# Replacements in a minibinder against ribosomal protein L25

The target was 50S ribosomal protein L25 from Buchnera aphidicola.

Target sequence: METILNVNIRNLIGTNNINKLKNQNKCPAILYSIENKSVPIELDEKEIFKLKFMKNIYLKKIFIILNKKKYLVKIKEIQRHVFKNNILHIDFLFIKQIY

Starting minibinder sequence: PPDPEEAIRELRRQIEEAAREKSERALERVKRAVGELPSKRAEKSFNAFVVAFVLGSLEDALEAGRKLGDDFARALRANPDPRTVAAILERLNQ

The predicted pose of the binder on its target:
């Protein structure tokens, strides 16, 4: 069973506040394209939960649903809190658009 | 007084420039201009445009760009405050 993450673009207009994301149980992430462009996205707690059960997470390709489109990506890096071990930020690398 | 229709025409032109030329500078000017307009609908359309700009085809970007232009125009025409129009034009000229 392949992992599918439903994500949303972060608000690009106005002030971004990381404390607001934490209060909404949302994790900031960045989806990098092959052309050094990026899309700032966010994952809610339900999607983060899916990642906690993945084995060999850096070796696997996963799907992201964003703005009604499906993308194949891989995890480039996960930043975790030293003491709490919760995920603070995720970098994804775009591979290709499925649809 | 500054002309809201000029701001709309220039925004549409720069949306198309961003999409066709893959211009990050045009995208940034569009972002700043949309930021001067208090419209959640235009903000959402801008977000969709950015996704298409970064990850999508030219056709996806052009379609999302047309919607952004339409949503922006609707919002500005509904409340064409001269200071807002002037700020938009200034952002588009950077």
């Amino acid at each position: 069973m392949e992992t599918i993450l439903n994500v949303n673009i972060r608000n690009l207009i106005g002030t971004n506040n990381i404390n607001k994301l934490k209060n909404q149980n949302k994790c900031p992430a960045i989806l990098y394209s092959i052309e050094n462009k990026s899309v700032p996205i966010e994952l809610d707690e339900k999607e983060i939960f899916k990642l906690k059960f993945m084995k060999n997470i850096y070796l696997k390709k996963i799907f992201i649903i964003l703005n009604k489109k499906k993308y194949l990506v891989k995890i480039k890096e996960i930043q975790r809190h030293v003491f709490k071990n919760n995920i603070l930020h995720i970098d994804f690398l775009f591979i290709k658009q499925i649809y | 007084p500054p002309d809201p229709e000029e701001a709309i025409r220039e925004l549409r032109r720069q949306i198309e420039e961003a999409a066709r030329e893959k211009s990050e500078r045009a995208l940034e000017r569009v972002k700043r201009a949309v930021g001067e307009l208090p419209s959640k609908r235009a903000e959402k359309s801008f977000n969709a445009f950015v996704v298409a700009f970064v990850l999508g085809s030219l056709e996806d970007a052009l379609e999302a760009g047309r919607k952004l232009g339409d949503d922006f125009a609707r919002a500005l025409r509904a409340n064409p405050d001269p200071r807002t129009v002037a700020a938009i034009l200034e952002r588009l000229n950077q």

All structures and binding changes described here were computed predictions, not measurements.

## Mutant 1: N47Y+L55Y

Against the target, N47Y+L55Y was predicted to perform worse than the starting design. Binder N47 had rested against target I9 and L12, and binder L55 against target L31, V39, Y71 and F94. With both tyrosines present, the binder could not be placed reliably. The larger rings may have crowded these hydrophobic patches, though their effects were not separated here.

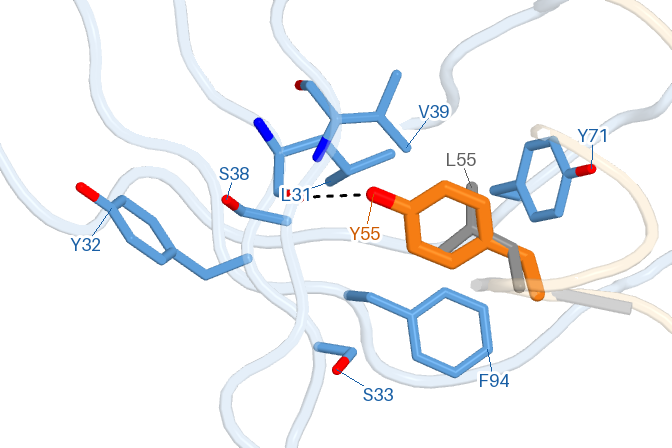
L55Y near target L31, V39, Y71 and F94, with the old side chain gray, the new one orange and target residues blue. Throughout, dashed lines are the polar contacts of just the one model drawn; only those that persist from model to model count as bonds in the text.

## Mutant 2: V54Q

The binder was altered by V54Q, and its predicted grip loosened relative to the starting design. Valine had touched target K37, S38 and V39. Glutamine kept K37 and V39 but lost S38, and binder E24 also lost its contact with target K37. The longer, polar side chain gained no hydrogen bond here that might have offset the lost packing.

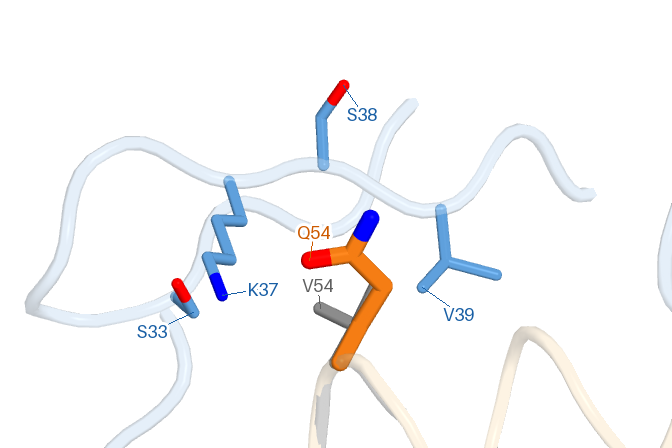
V54Q beside target S33, K37, S38 and V39.

## Mutant 3: G35Y+F46H+N47H

For G35Y+F46H+N47H, computed binding was far lower than for the starting design. Binder G35 had grazed target I13, binder F46 had covered target L12 and I13, and binder N47 had met target I9 and L12. No dependable bound arrangement emerged. A more polar ring at 46 might have suited these aliphatic residues poorly, but any of the replacements could have contributed.

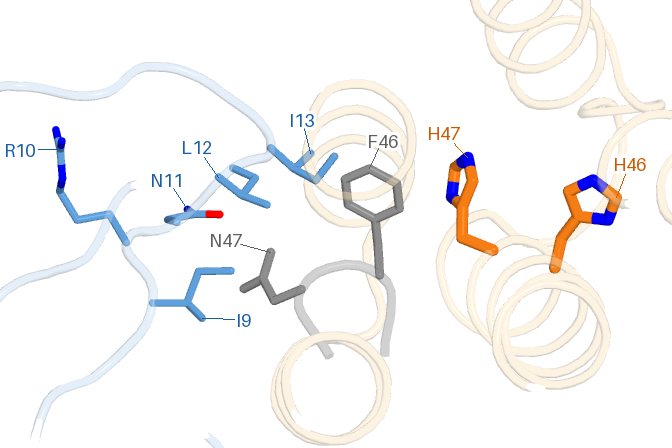
F46H and N47H laid onto the earlier design's pose, near target I9, L12 and I13.

## Mutant 4: V50Y

With V50Y, the binder's modelled hold on the target tightened greatly over the starting design. Valine had reached only target L12. Tyrosine kept that contact, extended to target V39 and hydrogen-bonded to the backbone of target S38, although binder V54 lost its own contact with that serine. The gain probably came from a ring long enough to span a target loop and strand, tipped with a hydroxyl that found a partner. V50Y was carried forward.

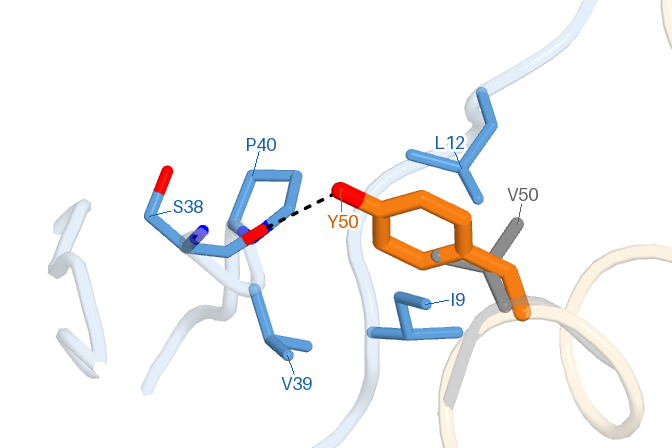
V50Y among target I9, L12, S38, V39 and P40.

## Mutant 5: V54Q

Predicted binding by V54Q, now made alongside Y50, trailed that of the best design so far. Glutamine touched target K37 and V39 just as valine had, but binder E24 and F53 both lost their packing against target K37. The cost therefore seemed to lie around that lysine, again with no new hydrogen bond in return.

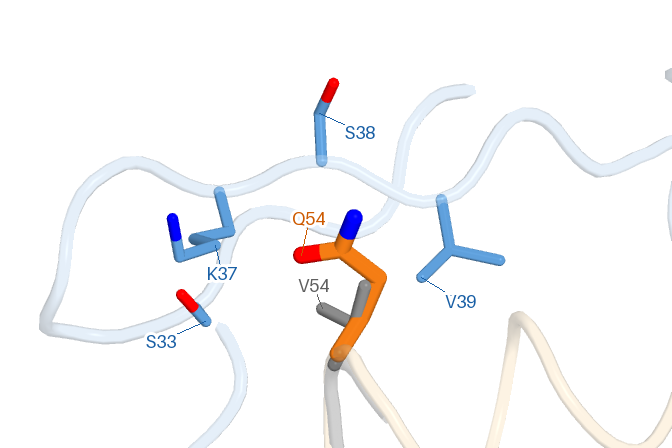
V54Q with target S33, K37, S38 and V39.

## Mutant 6: L55I+S57N

Against the target, L55I+S57N was predicted to perform better than the best design so far. Isoleucine kept leucine's contacts with target Y71 and F94 while giving up target V39. In a binder loop, S57 had only brushed target Q97, whereas the longer asparagine hydrogen-bonded to it. Binder V54 also regained target S38. The new bond was a plausible source of the gain, but neither replacement was tested alone. Both were carried forward.

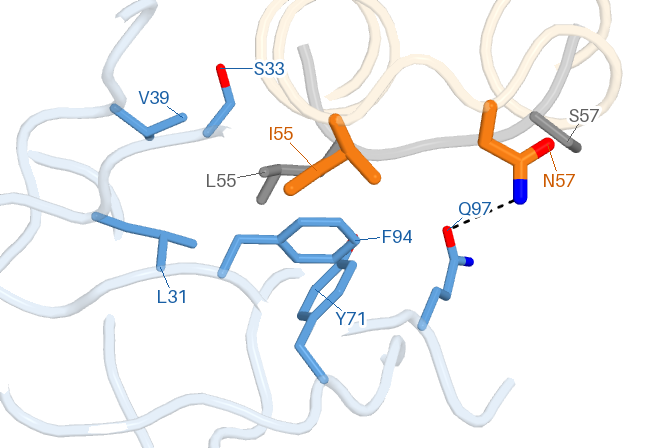
L55I and S57N near target V39, Y71, F94 and Q97.

## Mutant 7: N47Q+V54E+I55F

The binder was altered by N47Q+V54E+I55F, and its expected grip became far looser than that of the best design so far. Binder N47 had contacted target I9, binder V54 the target strand from K37 to V39, and binder I55 target Y71 and F94. The new complex was too uncertain to assign contacts. A partly buried charge at 54 and excess bulk at 55 were both possible causes.

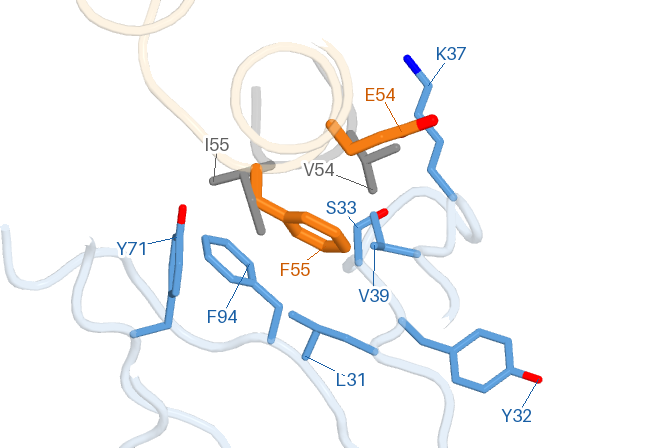
I55F and V54E near target K37, V39, Y71 and F94.

## Mutant 8: F46L+V51M+N57Y

For F46L+V51M+N57Y, predicted binding was much lower than for the best design so far. Binder F46 had lain against target L12 and I13, binder V51 had met target L66, and binder N57 had hydrogen-bonded to target Q97. Separate parts of the interface thus changed at once, and without a trustworthy placement the loss could not be traced to any one.

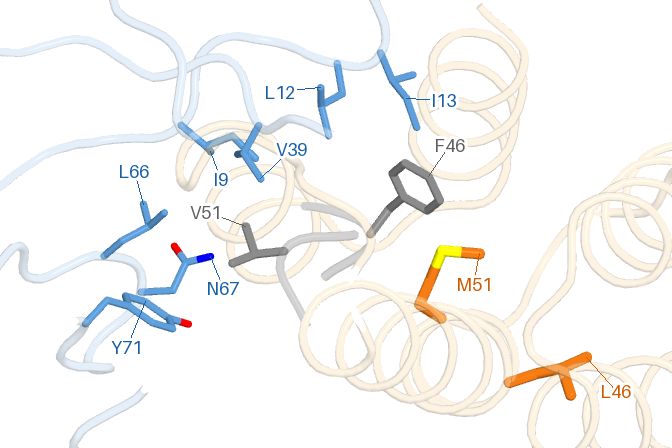
V51M and F46L laid onto the earlier design's pose, near target L12, I13 and L66.

## Mutant 9: K31W+N47W

With K31W+N47W, the computed hold loosened sharply relative to the best design so far. Binder K31 had leaned on target I13, and binder N47 on target I9. The tryptophans' contacts were unknown because the binding arrangement was uncertain. Their large rings may have needed more room than this target loop left them.

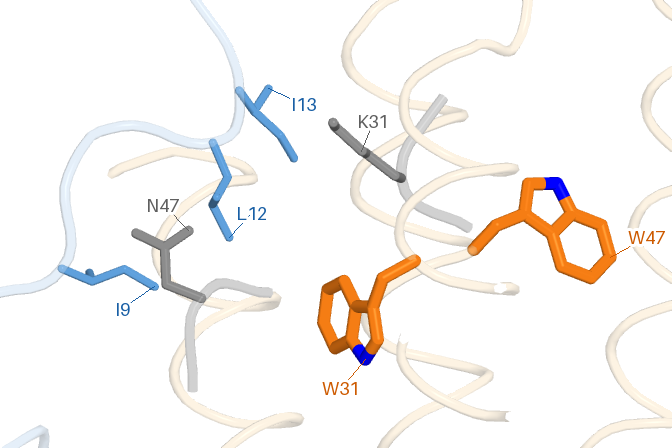
N47W and K31W superimposed on the earlier design's pose, beside target I9, L12 and I13.

## Mutant 10: G35A+I55F+D60E

Modelled binding by G35A+I55F+D60E fell far behind that of the best design so far. Binder position 35 still only grazed target I13, and binder E60 retained aspartate's salt bridge to target K69 and hydrogen bond to target Q97. Phenylalanine added target L31, Y32, S33 and V39 to isoleucine's contacts. However, binder V54 lost target S38, and binder N57 lost its bond to target Q97. The ring may have gained its contacts by displacing its neighbours, though it was not tested alone.

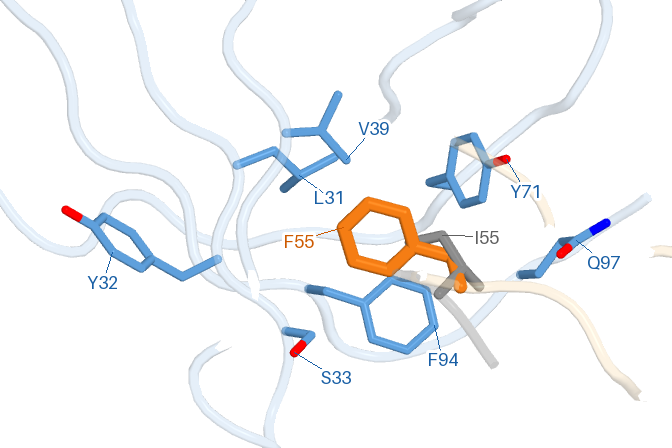
I55F among target L31, Y32, S33, V39, Y71 and F94.

## Mutant 11: E43R

Against the target, E43R was predicted to perform on par with the best design so far. Glutamate and arginine both rested on target I13. Charge reversal presumably mattered little because either side chain could offer its hydrocarbon stem to the isoleucine. Binder E43 was retained.

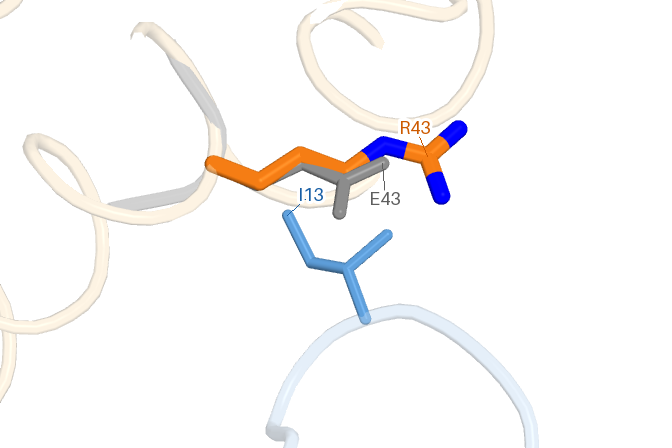
E43R beside target I13.

## Mutant 12: F46L+D60L

The binder was altered by F46L+D60L, leaving its predicted grip far weaker than that of the best design so far. Leucine at 46 kept target I13 but lost target L12. Leucine at 60 could form neither aspartate's salt bridge to target K69 nor its hydrogen bond to target Q97. Binder V34 also lost target I13, and binder N57 its bond to target Q97. Both the nonpolar and the polar losses may have contributed.

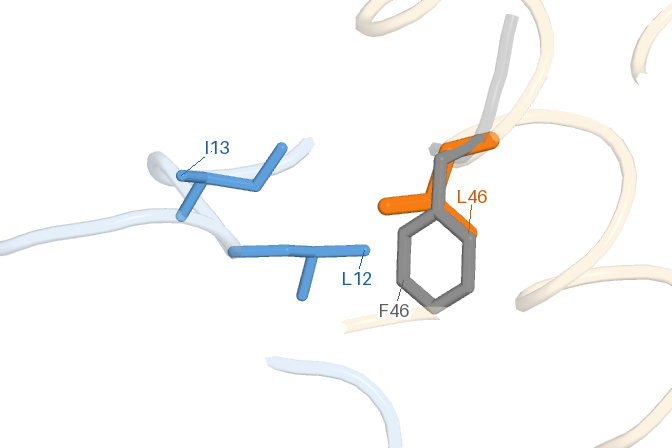
F46L beside target L12 and I13.

## Mutant 13: E43K+I55F

For E43K+I55F, computed binding was far lower than for the best design so far. Lysine preserved the contact with target I13, and phenylalanine reached target L31, S33 and V39 as well as Y71 and F94. Meanwhile, binder V54 lost target S38 and V39, and binder N57 no longer bonded to target Q97. Since a positive charge at 43 had been tolerated, the ring at 55 was the likelier cause.

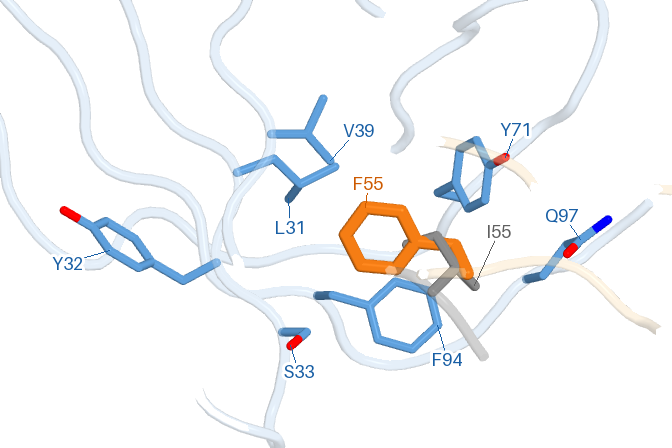
I55F near target L31, S33, V39, Y71, F94 and Q97.

## Mutant 14: N47Y

With N47Y alone, the modelled hold loosened greatly relative to the best design so far. Asparagine had touched target I9, and tyrosine added target L12 and I13. Elsewhere, the hydrogen bond from binder N57 to target Q97 gave way to one involving backbone. The local contacts did not explain so large a loss, although the ring may have shifted how the binder sat.

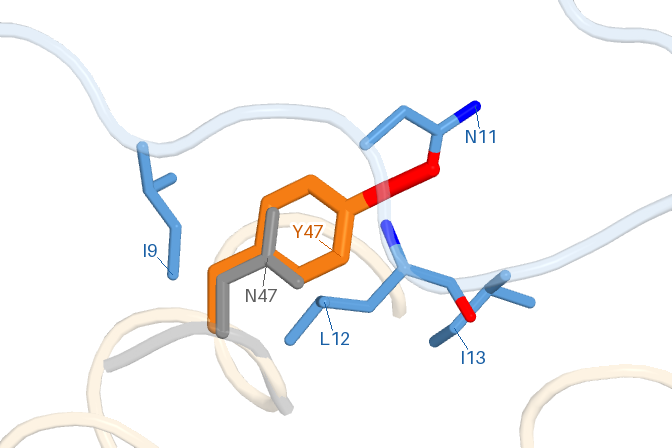
N47Y beside target I9, N11, L12 and I13.

## Mutant 15: K22R+E24D+V54Q

Predicted binding by K22R+E24D+V54Q surpassed that of the best design so far. Binder K22, in a loop, had lacked a steady partner, whereas arginine formed a salt bridge with target E35. Binder D24 kept glutamate's salt bridge with target K37. Binder Q54 retained valine's packing on target K37, S38 and V39, adding a backbone hydrogen bond with target S33 and a bond to the backbone of target S38. Binder Y50 gave up its own bond to that backbone and its contact with target V39.

V54Q had twice been unfavorable alone, so its effect may have depended on its surroundings, or the new salt bridge may have outweighed its cost. All three replacements were carried forward.

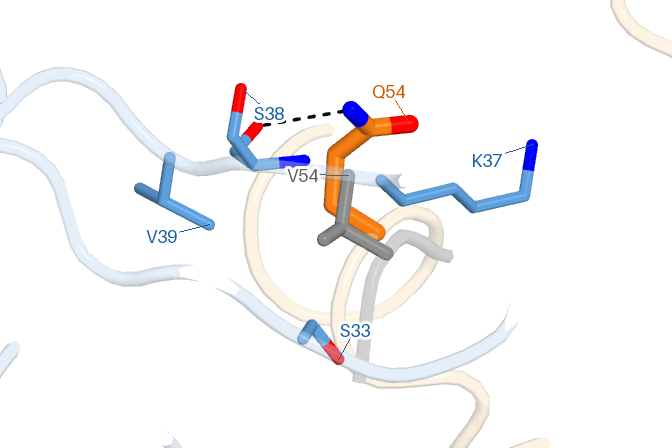
V54Q alongside target S33, K37, S38 and V39.

## Mutant 16: A48R

Against the target, A48R was predicted to perform about as well as the best design so far. Alanine had scarcely reached target N67, while arginine lay against it. That contact brought no salt bridge or hydrogen bond and apparently added little, so binder A48 stayed.

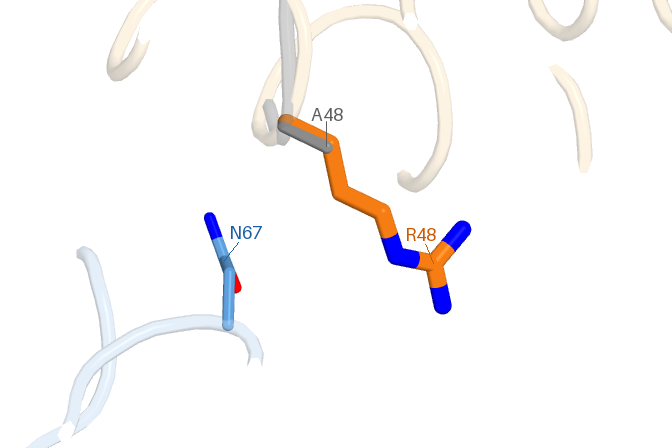
A48R beside target N67.

## Mutant 17: D60V

The binder was altered by D60V, and its computed grip fell far below that of the best design so far. Aspartate had packed against target K69, formed a salt bridge with it and hydrogen-bonded to target Q97. Valine only skimmed both residues. This single replacement pointed to the carboxylate as an important anchor.

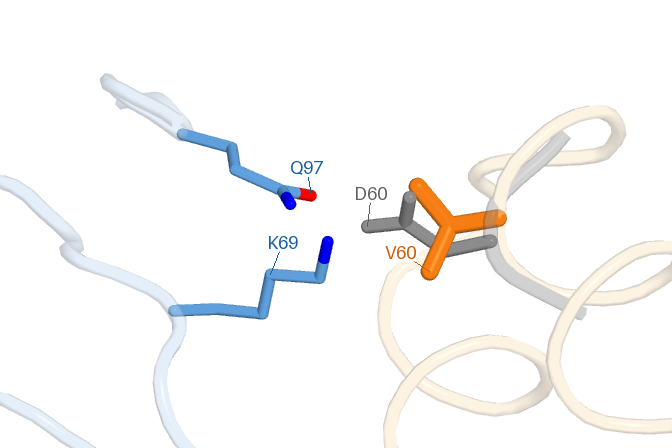
D60V near target K69 and Q97.

## Mutant 18: I55M

For I55M, predicted binding held about level with the best design so far. Methionine kept target Y71 and F94 and added target L31, S33 and V39, while binder N57 gained packing against target Q97. The flexible chain seemed to fit much the same space as phenylalanine without disturbing its neighbours. The extra contacts brought no clear benefit, and binder I55 was retained.

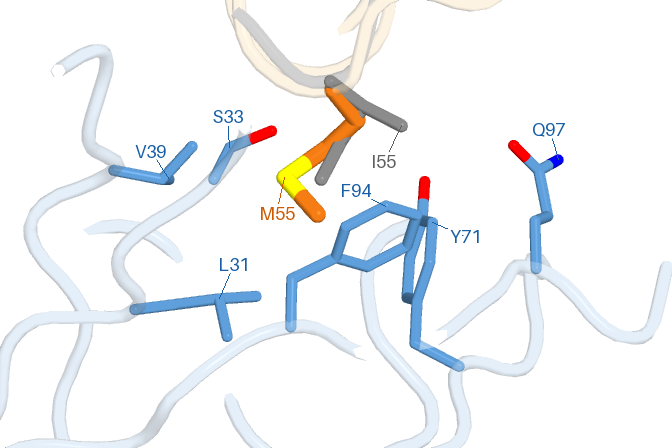
I55M among target L31, S33, V39, Y71 and F94.

## Mutant 19: Q54S+D60L

With Q54S+D60L, the expected hold loosened greatly relative to the best design so far. Serine kept the backbone hydrogen bond with target S33 but lost glutamine's other contacts. Leucine touched target K69 without a salt bridge and made no bond to target Q97. Binder Y50 recovered target V39 and its bond to the backbone of target S38, evidently too little to compensate. Given D60V, losing the carboxylate probably explained at least part of the decline.

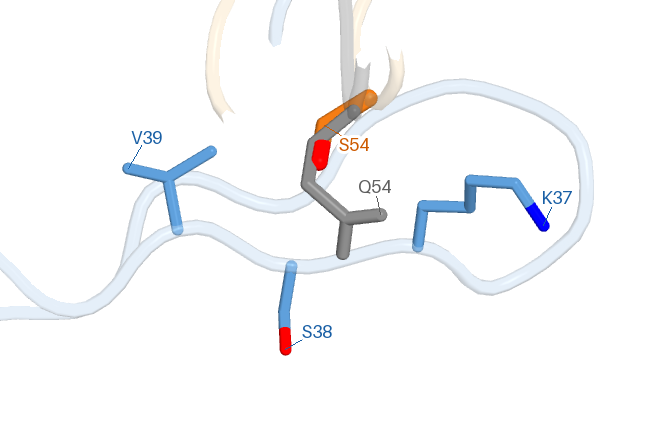
Q54S beside target K37, S38 and V39.

## The final design

The best design overall was mutant 15, which carried K22R+E24D+V50Y+V54Q+L55I+S57N. It was predicted to bind far better than the starting design, and its interface was modelled with confidence.

Final sequence: PPDPEEAIRELRRQIEEAARERSDRALERVKRAVGELPSKRAEKSFNAFYVAFQIGNLEDALEAGRKLGDDFARALRANPDPRTVAAILERLNQ

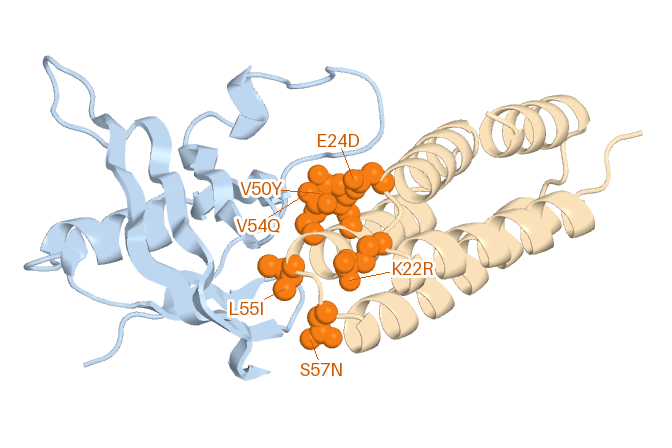
The whole final complex, with the target pale blue, the binder pale orange and side chains that differ from the start as orange spheres.

## What the target wanted from a binder

The predictions favored a largely hydrophobic helix face with polar anchors around it. Binder F46 and Y50 covered target L12, with the phenylalanine also meeting target I13. Binder V51 met target I9 and L66, and an aliphatic residue at binder 55, isoleucine or methionine, suited target Y71 and F94. Tyrosine at 50 gave the only gain isolated to one replacement.

Among the polar contacts, an acid at binder 60, facing target K69 and Q97, had the clearest support. Binder N57 bonding to target Q97, and binder R22 and D24 pairing with target E35 and K37, were favored within combinations. Glutamine at binder 54 was likewise favored only in a combination, where it hydrogen-bonded to the target backbone.

The predictions argued against hydrophobic residues at binder 60 and tyrosine at 47. Every mutant with another replacement at 47, an aromatic ring at 55 or a loss of F46 also fared worse, though each carried other changes. Binder positions 43 and 48 accepted arginine without benefit. Added contacts alone were a poor guide, since bulky side chains often touched more of the target while interactions elsewhere were lost.